The target is the large ribosomal subunit protein bL21c, from a eukaryote: MKYAIVEISGRQFWVETGKYYDFNRIPTKLGQEIILNRVLLVNNDGEVLVGKPYLDTVKIKGKVLEHRRGKKTIVYKMRPKKKTRKKQGHRQELTRILIEDITIK

The starting design is an 82-residue minibinder: GAAEALRRLLIREAKRALDAAKAEIKAMGPDDSEEAKKAKMMVFFTKMLRVRRRYGRMMSDAHYRLFQRLVQRGFRALFGNQ

This is the structural model for those sequences.
Amino acid sequence: MKYAIVEISGRQFWVETGKYYDFNRIPTKLGQEIILNRVLLVNNDGEVLVGKPYLDTVKIKGKVLEHRRGKKTIVYKMRPKKKTRKKQGHRQELTRILIEDITIK
Amino acid sequence: GAAEALRRLLIREAKRALDAAKAEIKAMGPDDSEEAKKAKMMVFFTKMLRVRRRYGRMMSDAHYRLFQRLVQRGFRALFGNQ
Repeated sequence: MKYAIVEISGRQFWVETGKYYDFNRIPTKLGQEIILNRVLLVNNDGEVLVGKPYLDTVKIKGKVLEHRRGKKTIVYKMRPKKKTRKKQGHRQELTRILIEDITIK
Repeated sequence: GAAEALRRLLIREAKRALDAAKAEIKAMGPDDSEEAKKAKMMVFFTKMLRVRRRYGRMMSDAHYRLFQRLVQRGFRALFGNQ
């Protein structure tokens, strides 16, 4: 089984070749290839390598499929002066990326 | 010595992280779904990253090799051997 764990915007993501994942918006053109270089861990058929903190020998190629917005959520903000909650709608901006290749040198 | 104390600390923290990962995601049944196993592994790994961040400046190469083995053992315990 081949997979990697990458760090994007301070979050960790399990990624596998041939699957797509939604990340926080990345300002890239649709169809553009990107390199995920903050690789924390890779497993190559049972051989697990862990970075210090990143693995420089692992490159992950992805293709931008679409930019989308997540499900609407309601965010409350405390107003210190009035001790009231401010109701605010929010939809997370996401970029869907197909993981094309995980290369281990 | 300090090196041995850190070694024991890493082993203890790895066990704690593994136990917490199992507790946080209790549902492995009625199936051992791949998604449930991945979630446990991610919880475990995230906790191990905190250990690495906290103690990394004090870790020798031997401590890093131990840390890698502890992560690998935890993954095998949560996902099973390849």

The site lies on the target's strands and adjoining loops. Target Tyr3, Ile5, Trp14, Leu40, Leu41, Val48 and Val50 offer a largely hydrophobic surface, with charges nearby at Glu7, Glu16, Lys19, Glu47 and Lys52. The binder meets it with helices 2 and 3. All structures and outcomes here are computed predictions, and no binding has been measured. Each variant is compared with the working design, the best one so far.

Problem. Binder Met42, in helix 2, rests against target Ile5, Gln12, Phe13 and Trp14. Binder Asp61, in helix 3, forms a salt bridge with target Lys52. What follows from p.Met42Val with p.Asp61Glu?

Solution. The pair is predicted to be tolerated, without gain, and the starting design stays. Val42 keeps target Gln12 and Trp14, Glu61 keeps the salt bridge, and binder Thr46 gains a hydrogen bond to target Gln12. Conserved charge and new contacts may offset the shorter reach of valine.

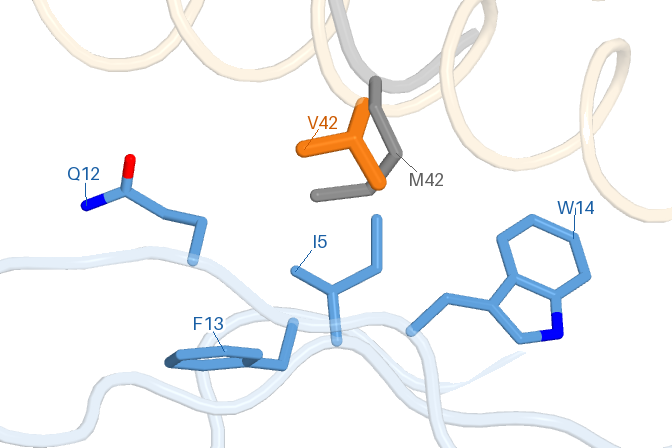
The p.Met42Val substitution, with the old side chain gray, the new one orange, and target Ile5, Gln12, Phe13 and Trp14 blue. Each close-up shows one of several predicted models, with close polar atoms joined by dashes; the description keeps to bonds found in a majority of the models.

Problem. Binder Gln72, in helix 3, touches target Val48, and the binder's terminal Gln82 touches target Gly46. How do p.Gln72Leu and p.Gln82Leu fare?

Solution. This variant is predicted to bind far more weakly and is dropped. The leucines only graze target Val48 and Asn43, respectively, and binder Phe79 loses target Met1. These positions may need polar amides, though either substitution could be responsible.

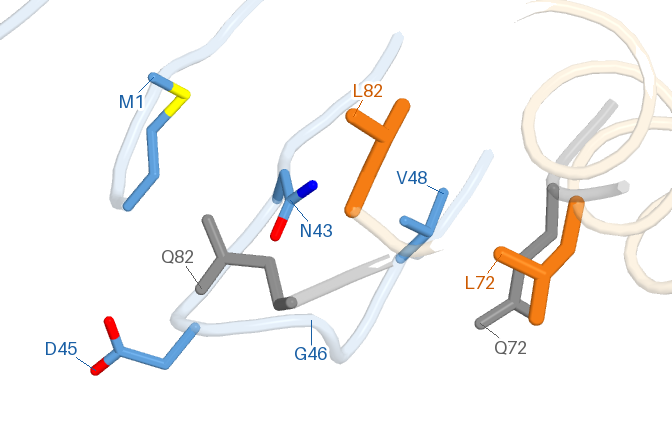
The p.Gln72Leu and p.Gln82Leu substitutions with target Met1, Asn43, Gly46 and Val48.

Problem. In helix 2, binder Lys38 lies against target Trp14 and pairs with target Glu16, near the like charge of target Lys19. Binder Phe45 covers target Ile5, Leu40 and Leu41. What do p.Lys38Phe and p.Phe45Leu do?

Solution. The calculation strongly disfavors them, and the working design stands. The binder cannot be placed reliably, so its new contacts are unknown. Losing a salt bridge and an aromatic ring over the hydrophobic surface together is a plausible cause.

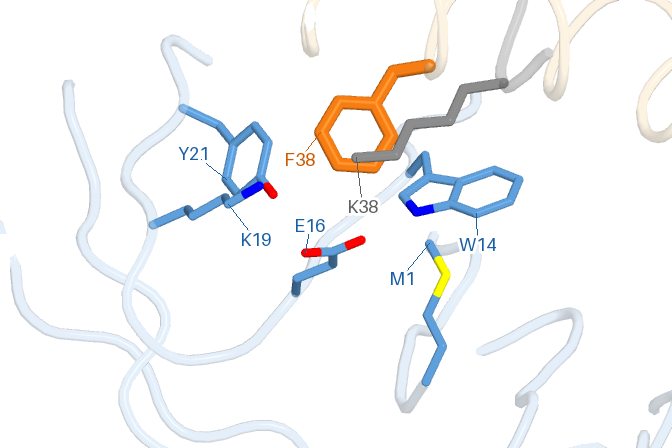
The p.Lys38Phe substitution with target Trp14, Glu16 and Lys19.

Problem. Binder Leu18, in helix 1, has no persistent target contact, and binder Arg52, in helix 2, only brushes target Lys52 and Pro53. What comes of p.Leu18Tyr with p.Arg52Leu?

Solution. The variant is predicted to bind better and becomes the working design. Leu52 settles on target Pro53, while Tyr18 stays off the interface. Binder Phe45 shifts from target Leu40 to Tyr3 and Val48, and binder Gln68 adds a hydrogen bond to the target Val48 backbone. Replacing a positive charge near a lysine with nonpolar packing may help, but a contribution from Tyr18 cannot be excluded.

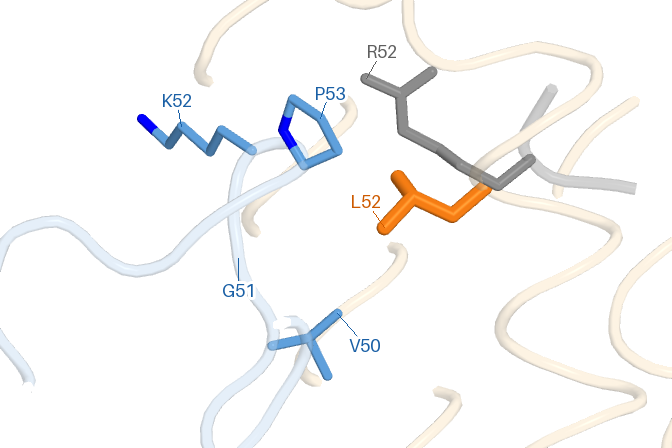
The p.Arg52Leu substitution with target Val50, Gly51, Lys52 and Pro53.

Problem. Binder Lys38 still engages target Trp14 and Glu16, and binder Phe45 now sits among target Tyr3, Ile5, Leu41 and Val48. What about p.Lys38Ala with p.Phe45Arg?

Solution. Predicted binding is far worse, and neither is kept. No dependable bound arrangement emerges. Alanine cannot form the salt bridge, and arginine would bring charge into a mostly nonpolar patch, so either could be costly.

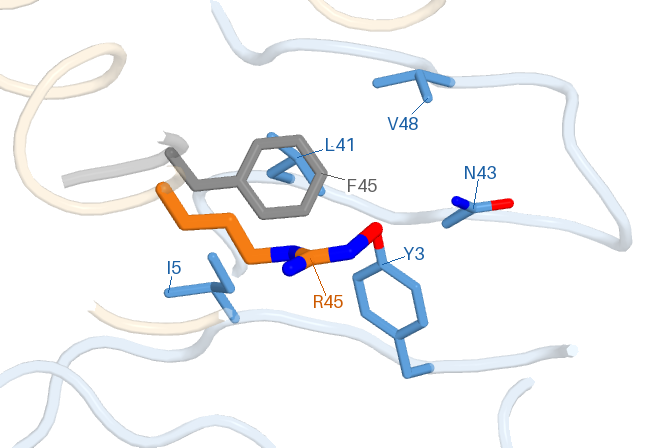
The p.Phe45Arg substitution with target Tyr3, Ile5, Leu41 and Val48.

Problem. Binder Phe45 occupies that same patch, whereas binder Gly74, in helix 3, makes no lasting target contact. How does the design respond to p.Phe45His and p.Gly74Asp?

Solution. The calculation neither favors nor disfavors them, so the working design is unchanged. His45 contacts target Tyr3, Ile5 and Leu41 and hydrogen-bonds to that tyrosine, while Asp74 finds no partner. Histidine seems able to replace phenylalanine because it is also a flat ring, and its polarity finds a match.

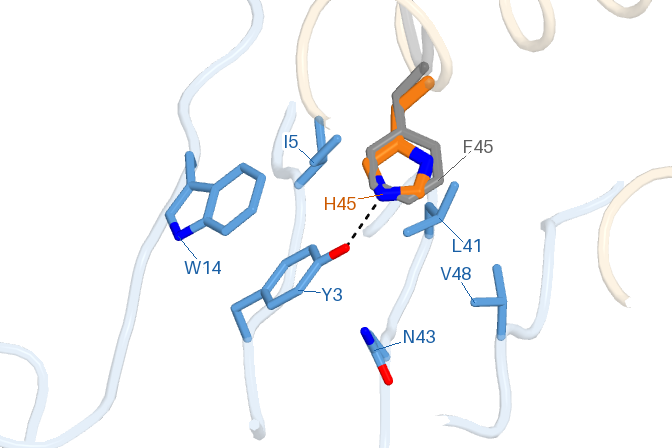
The p.Phe45His substitution with target Tyr3, Ile5, Leu41 and Val48.

Problem. In helix 3, binder Gln68 hydrogen-bonds to the backbone of target Val48 and Val50, and binder Gln72 to that of target Gly46 and Val48. What is the effect of p.Gln68Phe with p.Gln72Trp?

Solution. The pair is predicted to be severely damaging and is discarded. The binder's position becomes uncertain. A glutamine amide can both donate and accept hydrogen bonds along an exposed backbone, a pattern these bulky rings probably cannot reproduce.

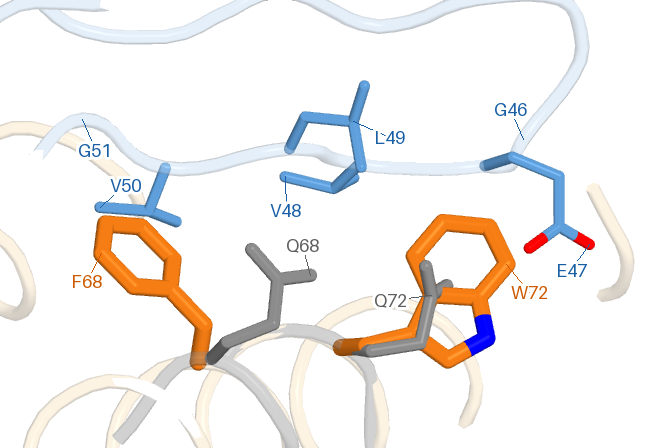
The p.Gln68Phe and p.Gln72Trp variant laid onto the earlier design's pose, with target Gly46 through Gly51.

Problem. Binder Phe45 lies on the hydrophobic patch, and binder Gln72 holds the backbone of target Gly46 and Val48. Where do p.Phe45Lys and p.Gln72Tyr lead?

Solution. Much weaker binding is predicted, and the working design stays. There is no trustworthy complex to inspect. A charge on the patch, as with arginine earlier, and the loss of the amide are both reasonable suspects.

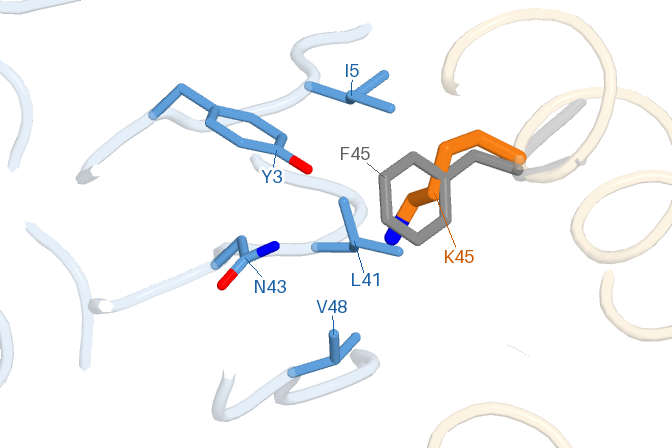
The p.Phe45Lys substitution laid onto the earlier design's pose, with target Tyr3, Ile5, Leu41 and Val48.

Problem. Binder Lys38 and Asp61 form salt bridges with target Glu16 and Lys52, respectively. What happens with p.Lys38Ile and p.Asp61His?

Solution. The variant is predicted to bind worse and is set aside. Ile38 retains target Trp14, but His61 hardly reaches target Lys52, and both salt bridges disappear. A new one between binder Glu34 and target Lys19 apparently does not make up for them.

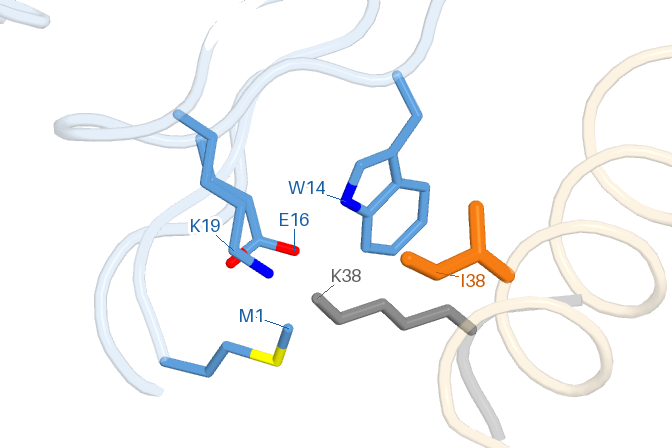
The p.Lys38Ile substitution with target Met1, Trp14, Glu16 and Lys19.

Problem. Binder Phe45 contacts target Tyr3, Ile5, Leu41 and Val48, while binder Gly56, in helix 2, has no regular target partner. What do p.Phe45His and p.Gly56Val bring?

Solution. Tighter binding is predicted, and this becomes the working design. His45 keeps those contacts and adds a hydrogen bond to target Tyr3. Val56 reaches target Lys52 and Pro53, and binder Leu52 now lies on target Val50. Since histidine made little difference alongside Asp74, the added packing of valine is a tempting explanation, but neither substitution is tested alone.

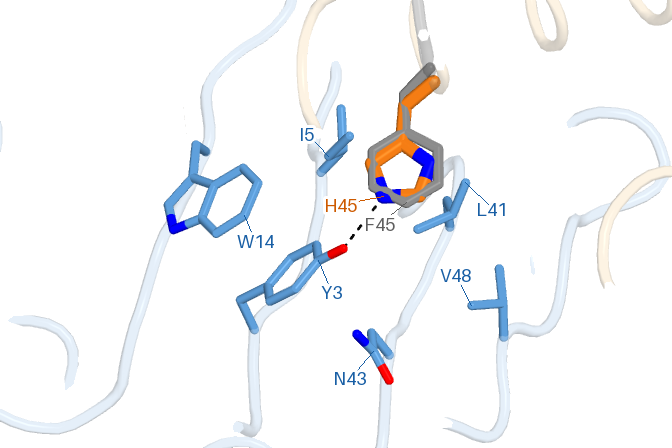
The p.Phe45His substitution with target Tyr3, Ile5, Trp14, Leu41 and Val48.

Problem. Binder Arg53, in helix 2, forms a salt bridge with target Glu7 and touches target Pro53. Binder Val56 meets target Lys52 and Pro53. How do p.Arg53Ala and p.Val56Tyr fare?

Solution. They are predicted to be tolerated but are not carried forward. Ala53 loses touch with the target, and Tyr56 rests on target Pro53. The salt bridge may be dispensable, or the larger ring may compensate for it.

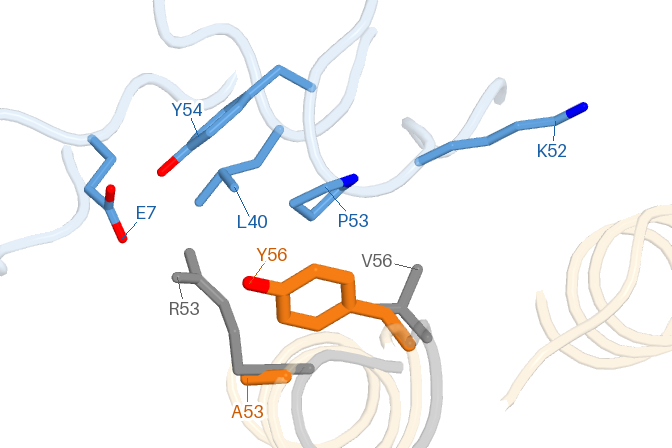
The p.Arg53Ala and p.Val56Tyr substitutions with target Glu7, Lys52 and Pro53.

Problem. In helix 3, binder Phe67 skims target Val50, and binder Phe75 leans on target Val48. What follows from p.Phe67Met with p.Phe75Tyr?

Solution. Predicted binding is about the same, leaving the working design in place. Met67 has no stable target contact. Tyr75 keeps target Val48, adds target Gly46 and hydrogen-bonds to target Asn43. That bond may merely repay the cost of taking a hydroxyl out of water.

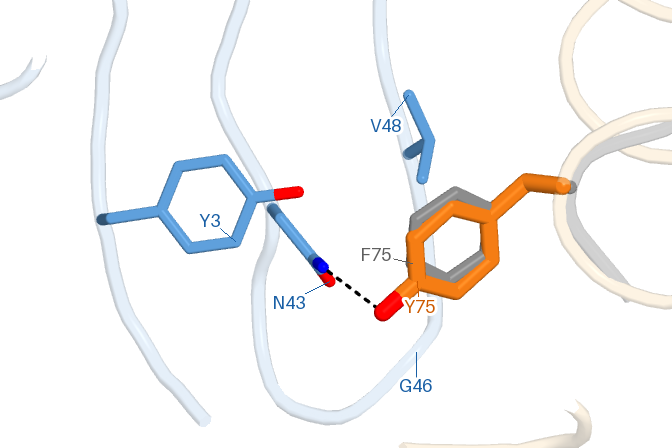
The p.Phe75Tyr substitution with target Tyr3, Asn43, Gly46 and Val48.

Problem. Binder Ala14, in helix 1, is off the interface, and binder Leu52 touches target Val50. What do p.Ala14Val and p.Leu52Met change?

Solution. The calculation is indifferent, and neither is adopted. Val14 remains off the interface, while Met52 contacts target Val50 and Lys52. One flexible hydrophobic side chain appears to serve about as well as another here.

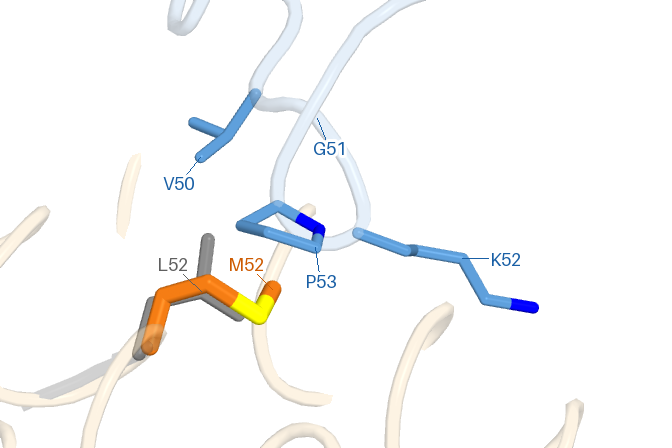
The p.Leu52Met substitution with target Val50 through Pro53.

Problem. Binder Leu52 rests on target Val50, and binder Gln72 bonds to the backbone of target Gly46 and Val48. What results from p.Leu52Glu with p.Gln72Tyr?

Solution. This pair is disfavored by the calculation and is dropped. Glu52 makes only glancing contact with target Val50 through Pro53, forming no salt bridge with the lysine there. Tyr72 scarcely meets target Gly46. Lost nonpolar packing and lost backbone hydrogen bonds may both contribute.

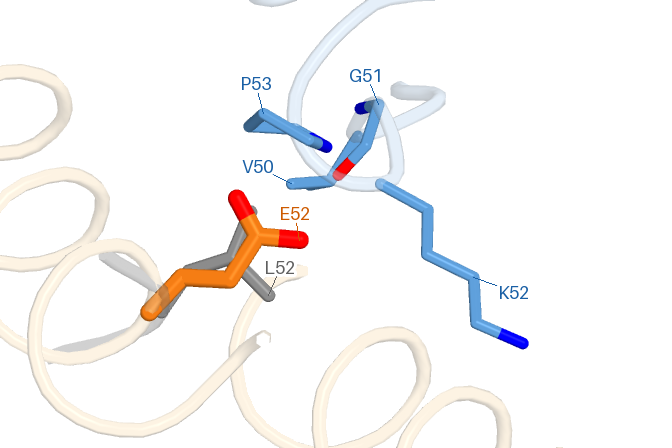
The p.Leu52Glu substitution with target Val50 through Pro53.

Problem. In helix 3, binder Tyr64 lies against target Val50 and Lys52 and hydrogen-bonds to that valine's backbone. Binder Val71 also touches target Val50. What about p.Tyr64Val with p.Val71Phe?

Solution. The variant is predicted to bind far worse and is not kept. Val64 retains only target Lys52, Phe71 contacts target Leu41 and Val48, and binder Gln68 loses its bond to the target Val48 backbone. Removing the tyrosine while adding bulk nearby may unsettle helix 3 along the strand.

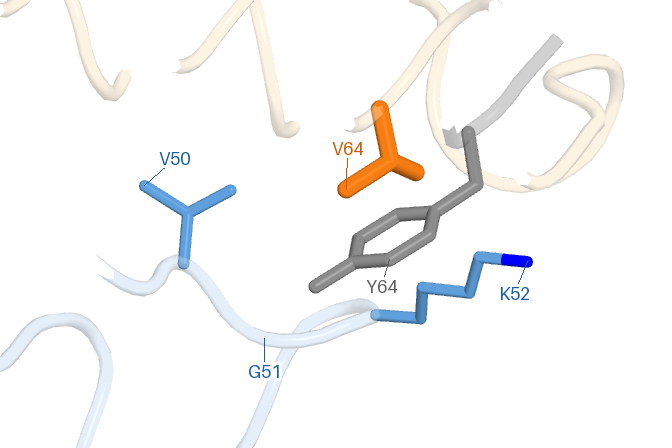
The p.Tyr64Val substitution with target Val50, Gly51 and Lys52.

Problem. Binder Lys22, in helix 1, has no consistent target contact, and binder Glu34, in helix 2, just brushes target Met1. What is the effect of p.Lys22Ala and p.Glu34Asp?

Solution. They are predicted to be neutral, and the working design stands. Neither new residue engages the target, so these positions probably contribute little to the interface.

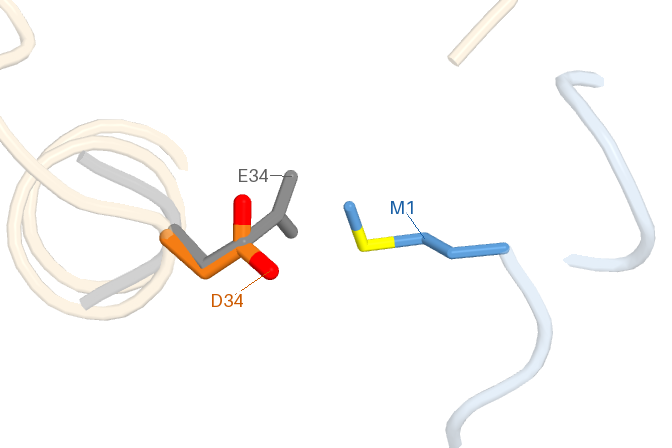
The p.Glu34Asp substitution with target Met1.

Problem. Binder Asp61 pairs with target Lys52, and the hydroxyl of binder Tyr64 bonds to the target Val50 backbone. How does the design respond to p.Asp61Asn and p.Tyr64Phe?

Solution. The calculation heavily disfavors this variant, which is discarded. Both residues are modelled elsewhere: Asn61 hydrogen-bonds to target Gly10 and Gln12, and Phe64 lies on target Ile5, Gln12 and Leu40. Side-chain shapes hardly change, which suggests that the charge, the hydroxyl or both help to position helix 3.

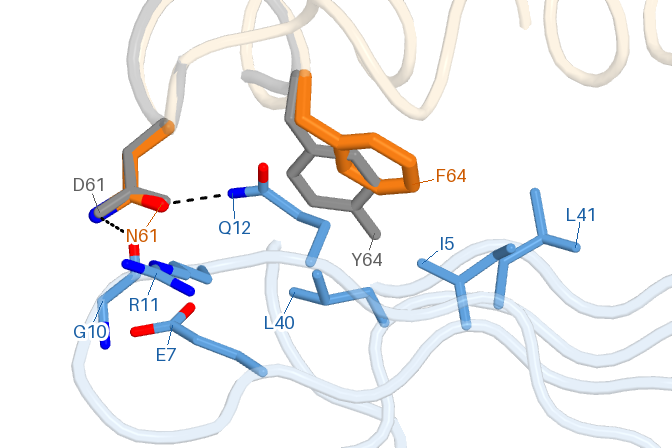
The p.Asp61Asn and p.Tyr64Phe substitutions, with the old binder laid onto the new pose beside target Ile5, Gly10, Gln12 and Leu40.

Problem. Binder Met41, in helix 2, contacts target Met1, Tyr3 and Trp14, and binder Val56 contacts target Lys52 and Pro53. Where do p.Met41Lys and p.Val56Tyr lead?

Solution. Predicted binding barely moves, so neither is retained. Lys41 keeps target Tyr3 and Trp14, and Tyr56 touches target Pro53. The hydrocarbon stem of lysine can probably stand in for methionine against these rings.

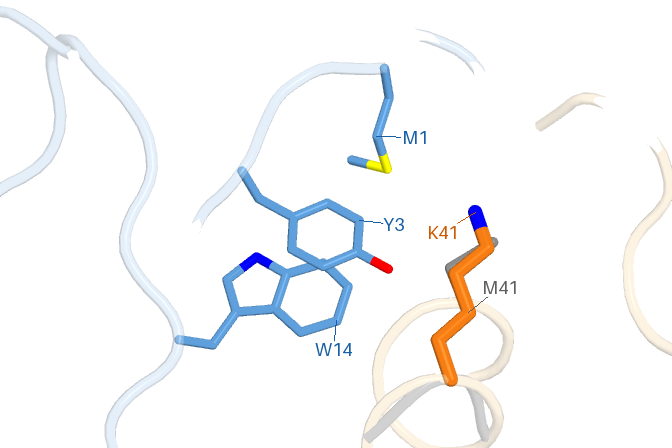
The p.Met41Lys substitution with target Met1, Tyr3 and Trp14.

Problem. Binder Leu52 meets target Val50, and binder Val56 meets target Lys52 and Pro53. What comes of p.Leu52Met with p.Val56Ala?

Solution. The pair is predicted to be tolerated, with no advantage over the working design, which stays. Met52 contacts target Gly51 and Lys52, and Ala56 still reaches that lysine. Even a small side chain may suffice at position 56.

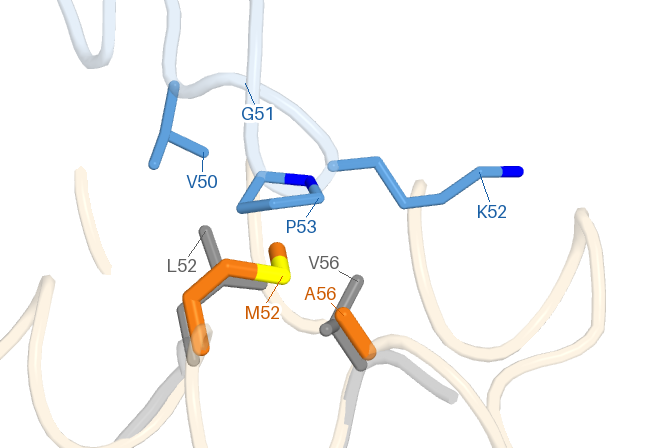
The p.Leu52Met and p.Val56Ala substitutions with target Val50 through Pro53.

The best design overall carries p.Leu18Tyr, p.Phe45His, p.Arg52Leu and p.Gly56Val, and is predicted to bind far better than the start, with a confidently modelled interface: GAAEALRRLLIREAKRAYDAAKAEIKAMGPDDSEEAKKAKMMVFHTKMLRVLRRYVRMMSDAHYRLFQRLVQRGFRALFGNQ

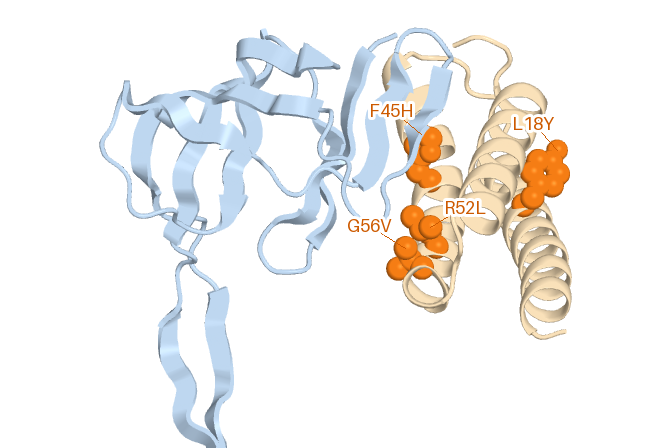
The final complex, with the target pale blue, the binder pale orange and the side chains that differ from the start as orange spheres.

What, then, does this target want from a binder? On helix 2, the predictions favor a flat ring, histidine or phenylalanine, at position 45 over target Tyr3, Ile5, Leu41 and Val48. They favor lysine at 38, beside target Trp14 and Glu16. Toward target Val50 through Pro53, they favor leucine or methionine at binder position 52, and accept valine, alanine or tyrosine at 56. Binder positions 41, 42 and 53 appear more forgiving.

On helix 3, the predictions favor precise polar groups: binder Tyr64, Gln68 and Gln72 bonding to the target backbone at Gly46, Val48 and Val50, and an acidic residue at 61 facing target Lys52. They argue against removing those groups, placing leucine or a positive charge at binder position 45, putting a charge at 52, or adding bulk at 71. Because every substitution comes paired with another, each of these preferences remains an inference.